Mutating a nanobody against a Sphingomonas PepSY domain-containing protein

The target is a PepSY domain-containing protein from Sphingomonas, or possibly one domain of it: MNFDRAGWAAERGNYDGESRRGGMVAQLDDAGITVGAARETVRSLLGEPDSTGPAADIYFLGRSATGPSFETYRIDYDSAGKVRAARVQRS

The starting binder is a 124-residue nanobody: QVQLVESGGGSVQAGGSLRLSCAASGSIFSIYTMAWFRQAPGKGREGVAVIGSSTYYADAVKGRFTISQDNAKNTLYLQMNSLKPEDTAMYYCAAADLKALGPLLLHEEFWHYWGQGTQVTVSS

Predicted complex (target, then binder):
Amino acid sequence: MNFDRAGWAAERGNYDGESRRGGMVAQLDDAGITVGAARETVRSLLGEPDSTGPAADIYFLGRSATGPSFETYRIDYDSAGKVRAARVQRS
Amino acid sequence: QVQLVESGGGSVQAGGSLRLSCAASGSIFSIYTMAWFRQAPGKGREGVAVIGSSTYYADAVKGRFTISQDNAKNTLYLQMNSLKPEDTAMYYCAAADLKALGPLLLHEEFWHYWGQGTQVTVSS
Repeated sequence: MNFDRAGWAAERGNYDGESRRGGMVAQLDDAGITVGAARETVRSLLGEPDSTGPAADIYFLGRSATGPSFETYRIDYDSAGKVRAARVQRS
Repeated sequence: QVQLVESGGGSVQAGGSLRLSCAASGSIFSIYTMAWFRQAPGKGREGVAVIGSSTYYADAVKGRFTISQDNAKNTLYLQMNSLKPEDTAMYYCAAADLKALGPLLLHEEFWHYWGQGTQVTVSS
């Protein structure tokens, strides 16, 4: 299944309900979000993060199916600006 | 580089007041959204107040706590009035480059810079 970039972008700012982003995470590795990928490549593919720090970008993925908690996709970068890890975090 | 150092914590009787300060390095307040978080023993770290383009408060502290900042002094404040034993916690200053996240601003996952914390203890 190919990554739906337009569908991902359309969910930006959707913080109050369900989001399609959670169902798209499985395609991100094949789309190029892998260890060693450049931060610019991540930003080009996923757009502007919901939160950004010197070594991390965070994307909101929507509410948990089982309660009020939510999920985020956190991408950590090394000192050269390359992906060190990318993972889903549940609140 | 961002450094955050909290002060002003202490012990107080219920109904009392405390004012917390967070000294920040650099020109942080013109760029970053600032917040106070707290963590009681055995609990997760929870948002207390956020100051940015708008001000947000956790329901538990609305009407009792006021967040403010002084850009000239690079200092964030939390005025805490009508303190309750339930307010006992380690209080942390936090900063991040954030988008408008609505209620999500009170969740620690989105904050990237943290101080070491200052303890507030409220006795009955």

The site comprises the target's strand residues D50, S51, T52, G53, A56, I58, F60, F70, T72, R74 and Q89, and its loop residues Y15, P54, R63 and S91. The nanobody meets it with CDR3, the loop where all the mutations lie. Numbering runs sequentially along each chain, without an antibody scheme.

Each mutant is made from, and compared with, the working design, meaning the best so far. All structures and all gains or losses in binding are computed estimates, not measurements.

1. Is the A96→Y/F110→Y/Y113→K mutant going to bind the target worse? Result: Yes, much worse, by prediction. Binder F110 normally rests against target S51, I58, F70 and T72, Y113 lies on target P54, and A96 only grazes target S51. The mutant cannot be placed reliably, so crowding at 96 or a hydroxyl in the largely nonpolar seat of 110 are only possible causes. The starting nanobody remains the working design.

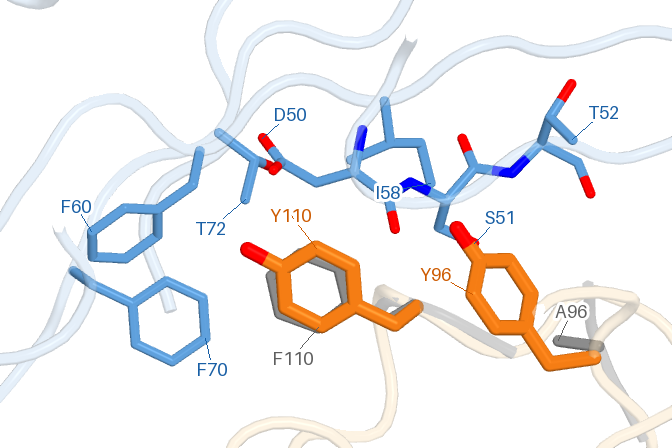
F110→Y and A96→Y are overlaid on the earlier pose near target S51, I58 and F70, with old side chains gray, new ones orange and target residues blue. Throughout, dashed lines are the polar contacts of just the one model drawn; the text goes by what most predictions agree on, which may be fewer bonds.

2. Does binding get worse or better with L98→Y/L104→V? Result: Much worse, the prediction says. Binder L98 touches target S51, while L104 sits among the rings of target Y15, F60 and F70. No dependable structure emerges, but valine may be too short for that aromatic patch, or tyrosine too bulky at 98. Neither is kept.

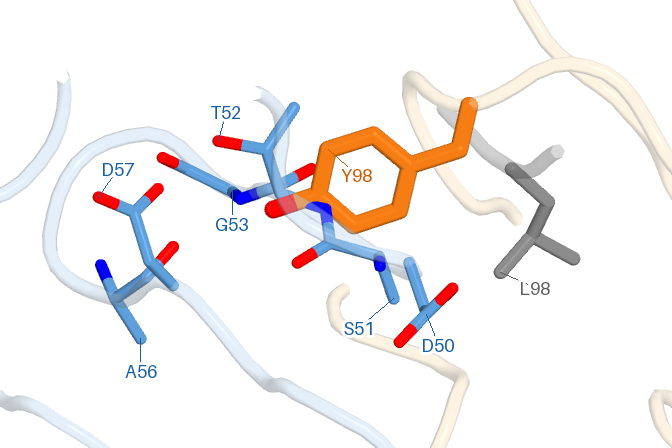
L98→Y is overlaid on the earlier pose beside target D50, S51 and T52.

3. Verdict on L98→A/L104→A/Y113→D? Result: Detrimental, as computed. The alanines trim the side chains that meet target S51 and the aromatic patch, and aspartate replaces the ring on target P54 with a charge. Lost nonpolar contact is a plausible cause, though the mutant's placement is uncertain. The working design stands.

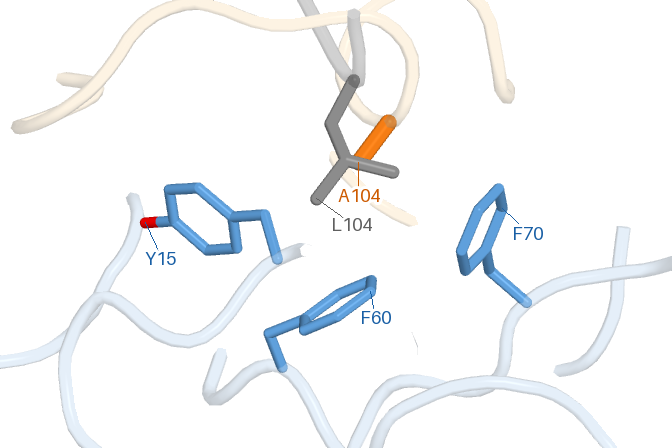
L104→A is shown with target Y15, F60 and F70.

4. Is binding worse or better with K99→G/A100→S/L105→G? Result: Predicted to be worse. Beforehand, binder K99 hydrogen-bonds to target D50, backbone to backbone, A100 brushes target Y15, and L105 has no consistent partner. Glycines could loosen this stretch of the loop, but there is no trustworthy pose to confirm it. The mutations are dropped.

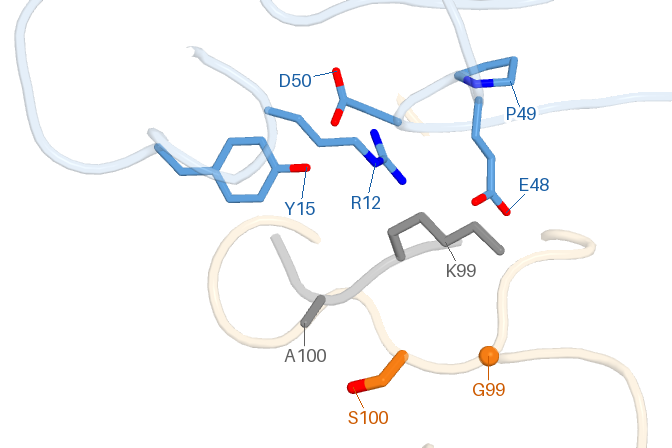
K99→G and A100→S are overlaid on the earlier pose near target Y15, E48 and D50.

5. Can you tell me whether L98→I/Y113→L improves or worsens binding? Result: It greatly improves predicted binding. Binder I98 still touches target S51, L113 still lies on target P54, and binder H112 now also presses against target S51. The new aliphatic side chains may fit better, although such similar contacts hardly explain so large a gain, and neither mutation can be credited alone. This mutant becomes the working design.

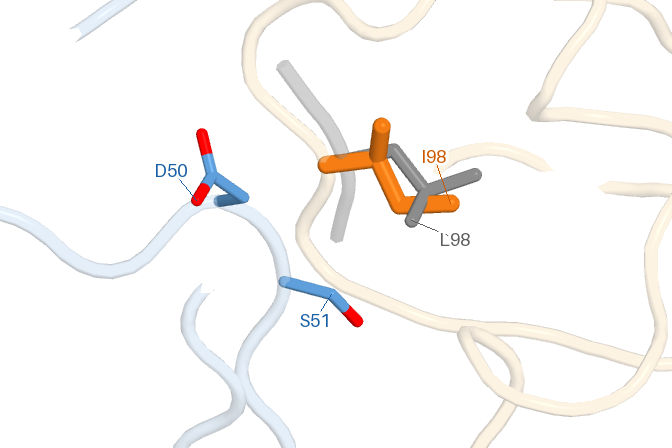
L98→I is shown beside target D50 and S51.

6. Is the A96→L/L101→Y/F110→W mutant going to bind worse? Result: Yes, it is predicted to be far worse. In the working design, A96 skims target S51 and T52, L101 contacts target Y15 and D50, and F110 nestles by target I58 and F70. Every replacement is larger, which suggests crowding, but no reliable pose shows where. None is retained.

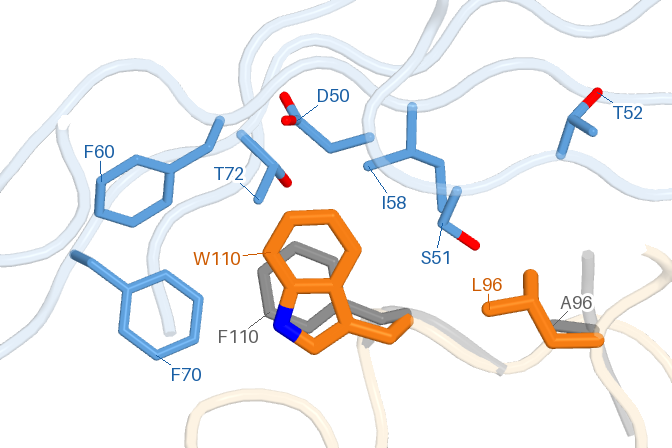
F110→W and A96→L are overlaid on the earlier pose near target S51, I58 and F70.

7. Does binding get worse or better with L101→V/L104→T? Result: Far worse, as modelled. Binder V101 loses target D50 and scarcely reaches Y15, while T104 keeps target F60 but loses Y15 and F70. Binder A100 gains a backbone hydrogen bond with target D50, which apparently cannot compensate for shorter side chains covering less of the aromatic patch. The mutant is set aside.

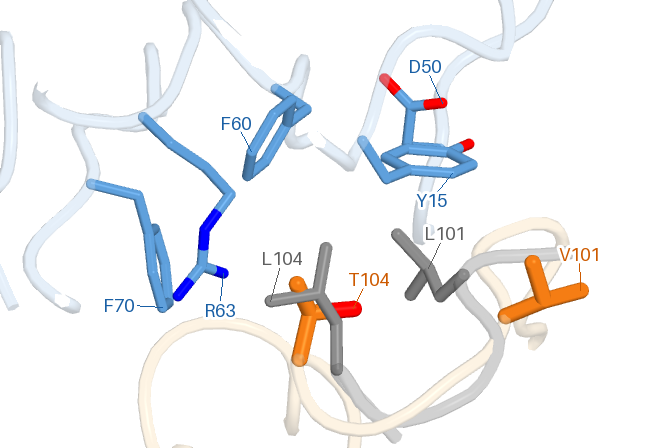
L104→T and L101→V are shown with target Y15, D50, F60 and F70.

8. Verdict on I98→S/L101→V? Result: Strongly detrimental, by prediction. Serine puts a small polar group where isoleucine meets target S51, and valine again shortens the side chain facing target Y15 and D50. Reduced packing is a reasonable guess, as the mutant has no well-defined pose. The working design is unchanged.

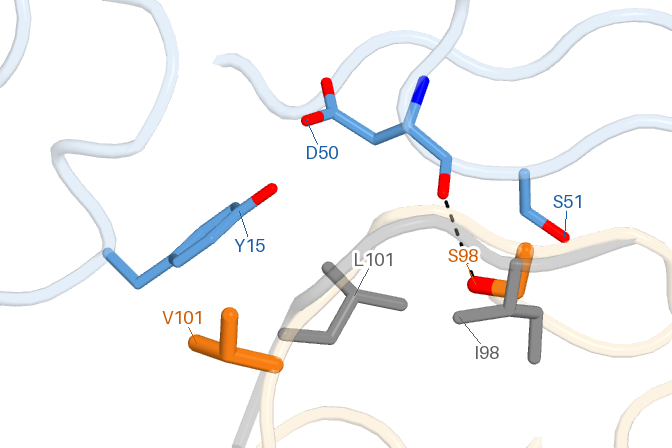
I98→S and L101→V are shown with target Y15, D50 and S51.

9. Is binding worse or better with F110→Y/L113→M? Result: Computed to be much worse. The mutations alter the ring against target I58, F70 and T72 and the side chain on target P54, and no credible complex results. Tyrosine at 110 also appears in mutant 1, hinting that its hydroxyl is costly to bury, but neither mutant isolates it. Both mutations are discarded.

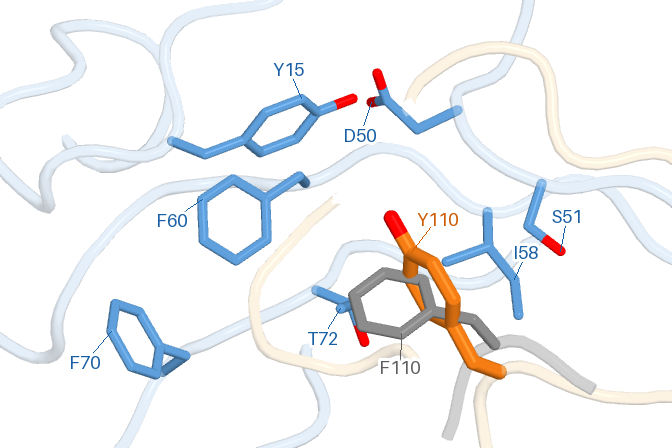
F110→Y is shown among target S51, I58, F60, F70 and T72.

10. Does I98→L/K99→P/L104→W improve or worsen binding? Result: It sharply worsens predicted binding. Binder L98 keeps target S51. P99 touches target R12 and D50 but gives up the working design's salt bridge to target E48 and backbone hydrogen bond with D50; proline has neither a charge nor an amide hydrogen. W104 keeps target Y15 and F60 but misses F70, and binder L101 loses Y15, perhaps displaced by the larger ring. Nothing carries forward.

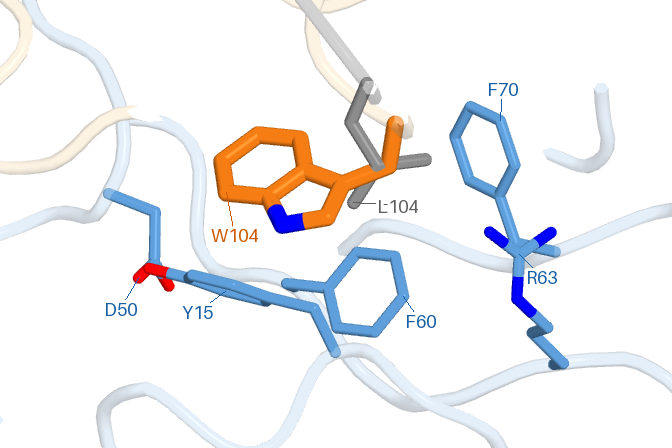
L104→W is shown with target Y15, F60 and F70.

11. Is the I98→L/L104→F mutant going to bind worse? Result: Yes, it is expected to. Binder L98 retains target S51, and F104 still reaches target Y15, F60 and F70. Binder P103 takes over from L101 on target Y15, and H112 gains a hydrogen bond to the backbone of target T52. The cost could come from this rearrangement or from losing isoleucine at 98. The working design keeps I98 and L104.

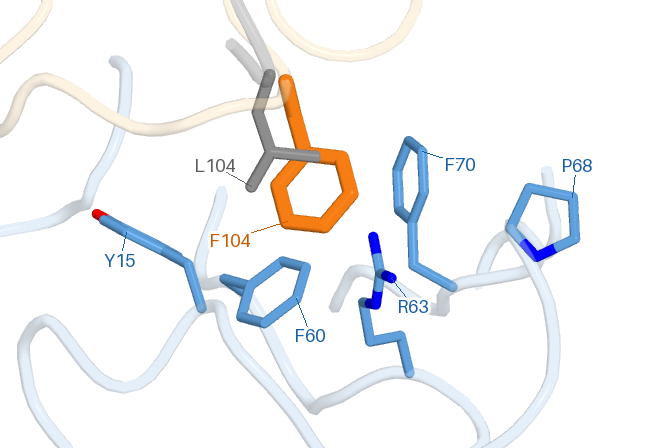
L104→F is shown with target Y15, F60 and F70.

12. Does binding get worse or better with H107→L/E109→Q? Result: Worse, the prediction suggests. Binder H107 and E109 both lean on target F70. Their replacements touch target S91 without reaching F70, and Q109 hydrogen-bonds to the backbone of target R90. Binder F110 loses F70 too, so uncovering that ring probably outweighs the new bond. The pair is not adopted.

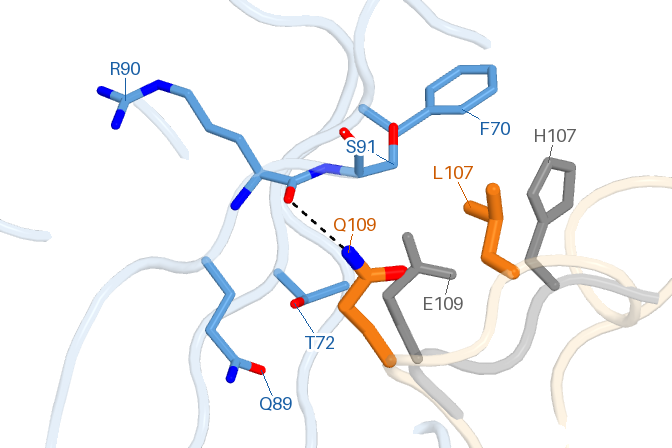
E109→Q and H107→L are shown near target F70, R90 and S91.

13. Verdict on A96→Y? Result: Highly detrimental, as computed. Alanine makes only glancing contact with target S51 and T52, yet tyrosine alone leaves the nanobody without a reliable pose. There may be little room here, or the loop's shape may depend on a small residue. This mutation could suffice to explain mutant 1, and A96 stays.

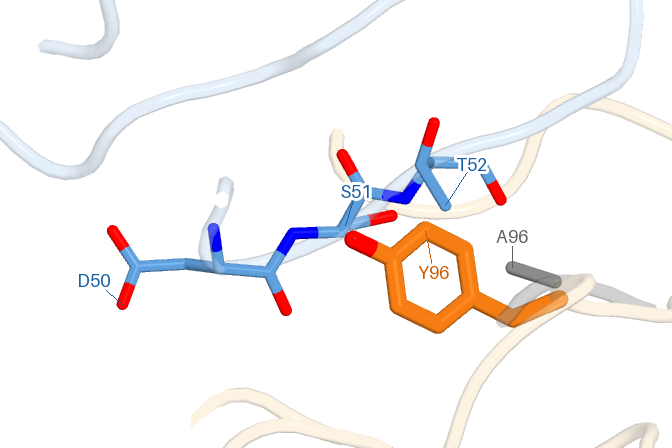
A96→Y is overlaid on the earlier pose beside target D50, S51 and T52.

14. Is binding worse or better with A96→R/K99→L/E109→N? Result: Far worse, by prediction. Arginine adds bulk near target S51, leucine cannot form lysine's salt bridge with target E48, and asparagine shortens the side chain on target F70 and S91. With the pose unresolved the cause is open, though trouble at 96 would fit the earlier enlargements there. The working design holds.

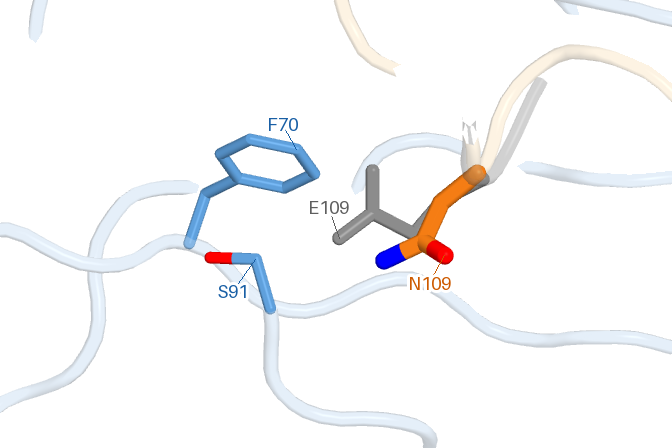
E109→N is overlaid on the earlier pose near target F70 and S91.

15. Can you tell me whether D97→Q improves or worsens binding? Result: It improves modelled binding. Like aspartate, binder Q97 rests on target T52 and pairs with its backbone. Elsewhere, the backbone of binder A100 gains a hydrogen bond to target Y15, while K99 loses its bond with target D50. Removing a negative charge near target D50 may help, but the contacts do not settle the reason. Q97 joins the working design.

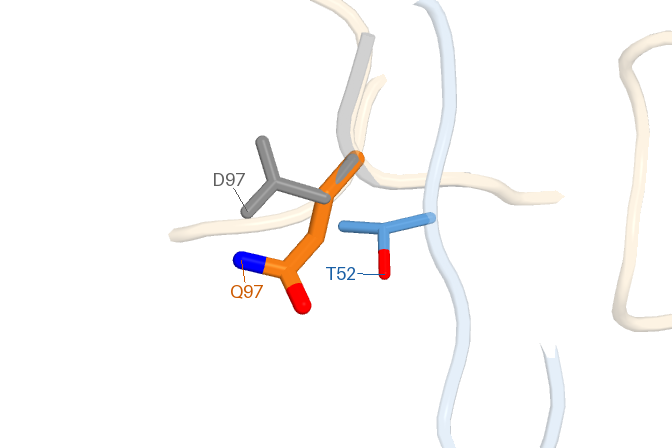
D97→Q is shown beside target T52.

16. Is the A100→L/L101→P/E109→Q mutant going to bind worse? Result: No, it is predicted to bind better. Binder L100 lies against target Y15 and D50, P101 stays on Y15, and Q109 keeps target F70 while releasing S91. The backbone of binder K99 takes over the hydrogen bond to target Y15 and regains its bond with D50. Leucine may add packing while proline steadies the loop, though no mutation is isolated. All three are kept.

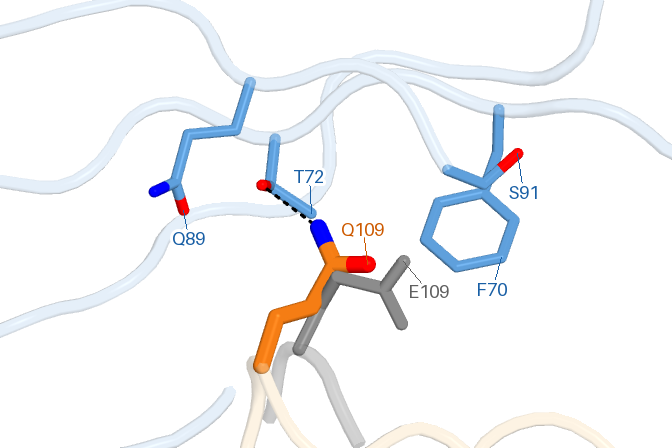
E109→Q is shown with target F70, T72, Q89 and S91.

The best design overall is mutant 16, which carries D97→Q/L98→I/A100→L/L101→P/E109→Q/Y113→L. It has a confidently modelled interface and is predicted to bind far better than the start.

Its sequence is: QVQLVESGGGSVQAGGSLRLSCAASGSIFSIYTMAWFRQAPGKGREGVAVIGSSTYYADAVKGRFTISQDNAKNTLYLQMNSLKPEDTAMYYCAAAQIKLPGPLLLHEQFWHLWGQGTQVTVSS

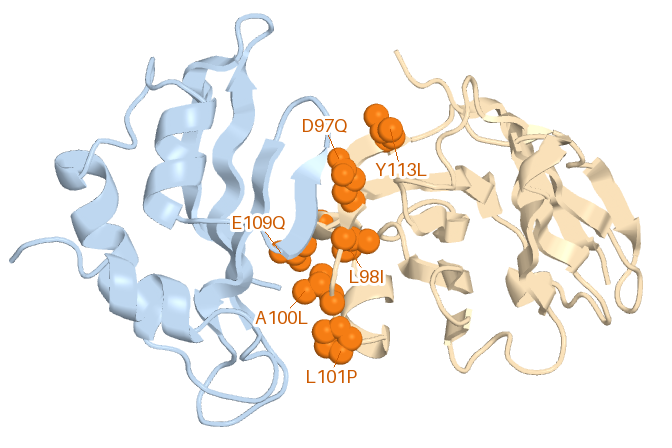
The final complex shows the target in pale blue and the binder in pale orange, with side chains that differ from the start as orange spheres.

What does this target want from a binder? The predictions favor a CDR3 that pairs with the target's D50–T52 strand through the backbone at 97 and 99, and covers the neighboring nonpolar surface. That means leucine at 104 on target Y15, F60 and F70, phenylalanine at 110 on target I58, F60, F70 and T72, and H107 and Q109 alongside target F70. Binder H112, never mutated, supplies hydrogen bonds along target S51–G53.

They also favor glutamine over aspartate at 97 and, as combinations, aliphatic I98 and L113 on target S51 and P54, and L100 with P101 on target Y15. They argue against bulk at 96, most directly tyrosine. On the weaker evidence of combined mutations, they also disfavor smaller or aromatic residues at 104, tyrosine or tryptophan at 110, small residues at 98, valine at 101, replacing K99, and changes that uncover target F70.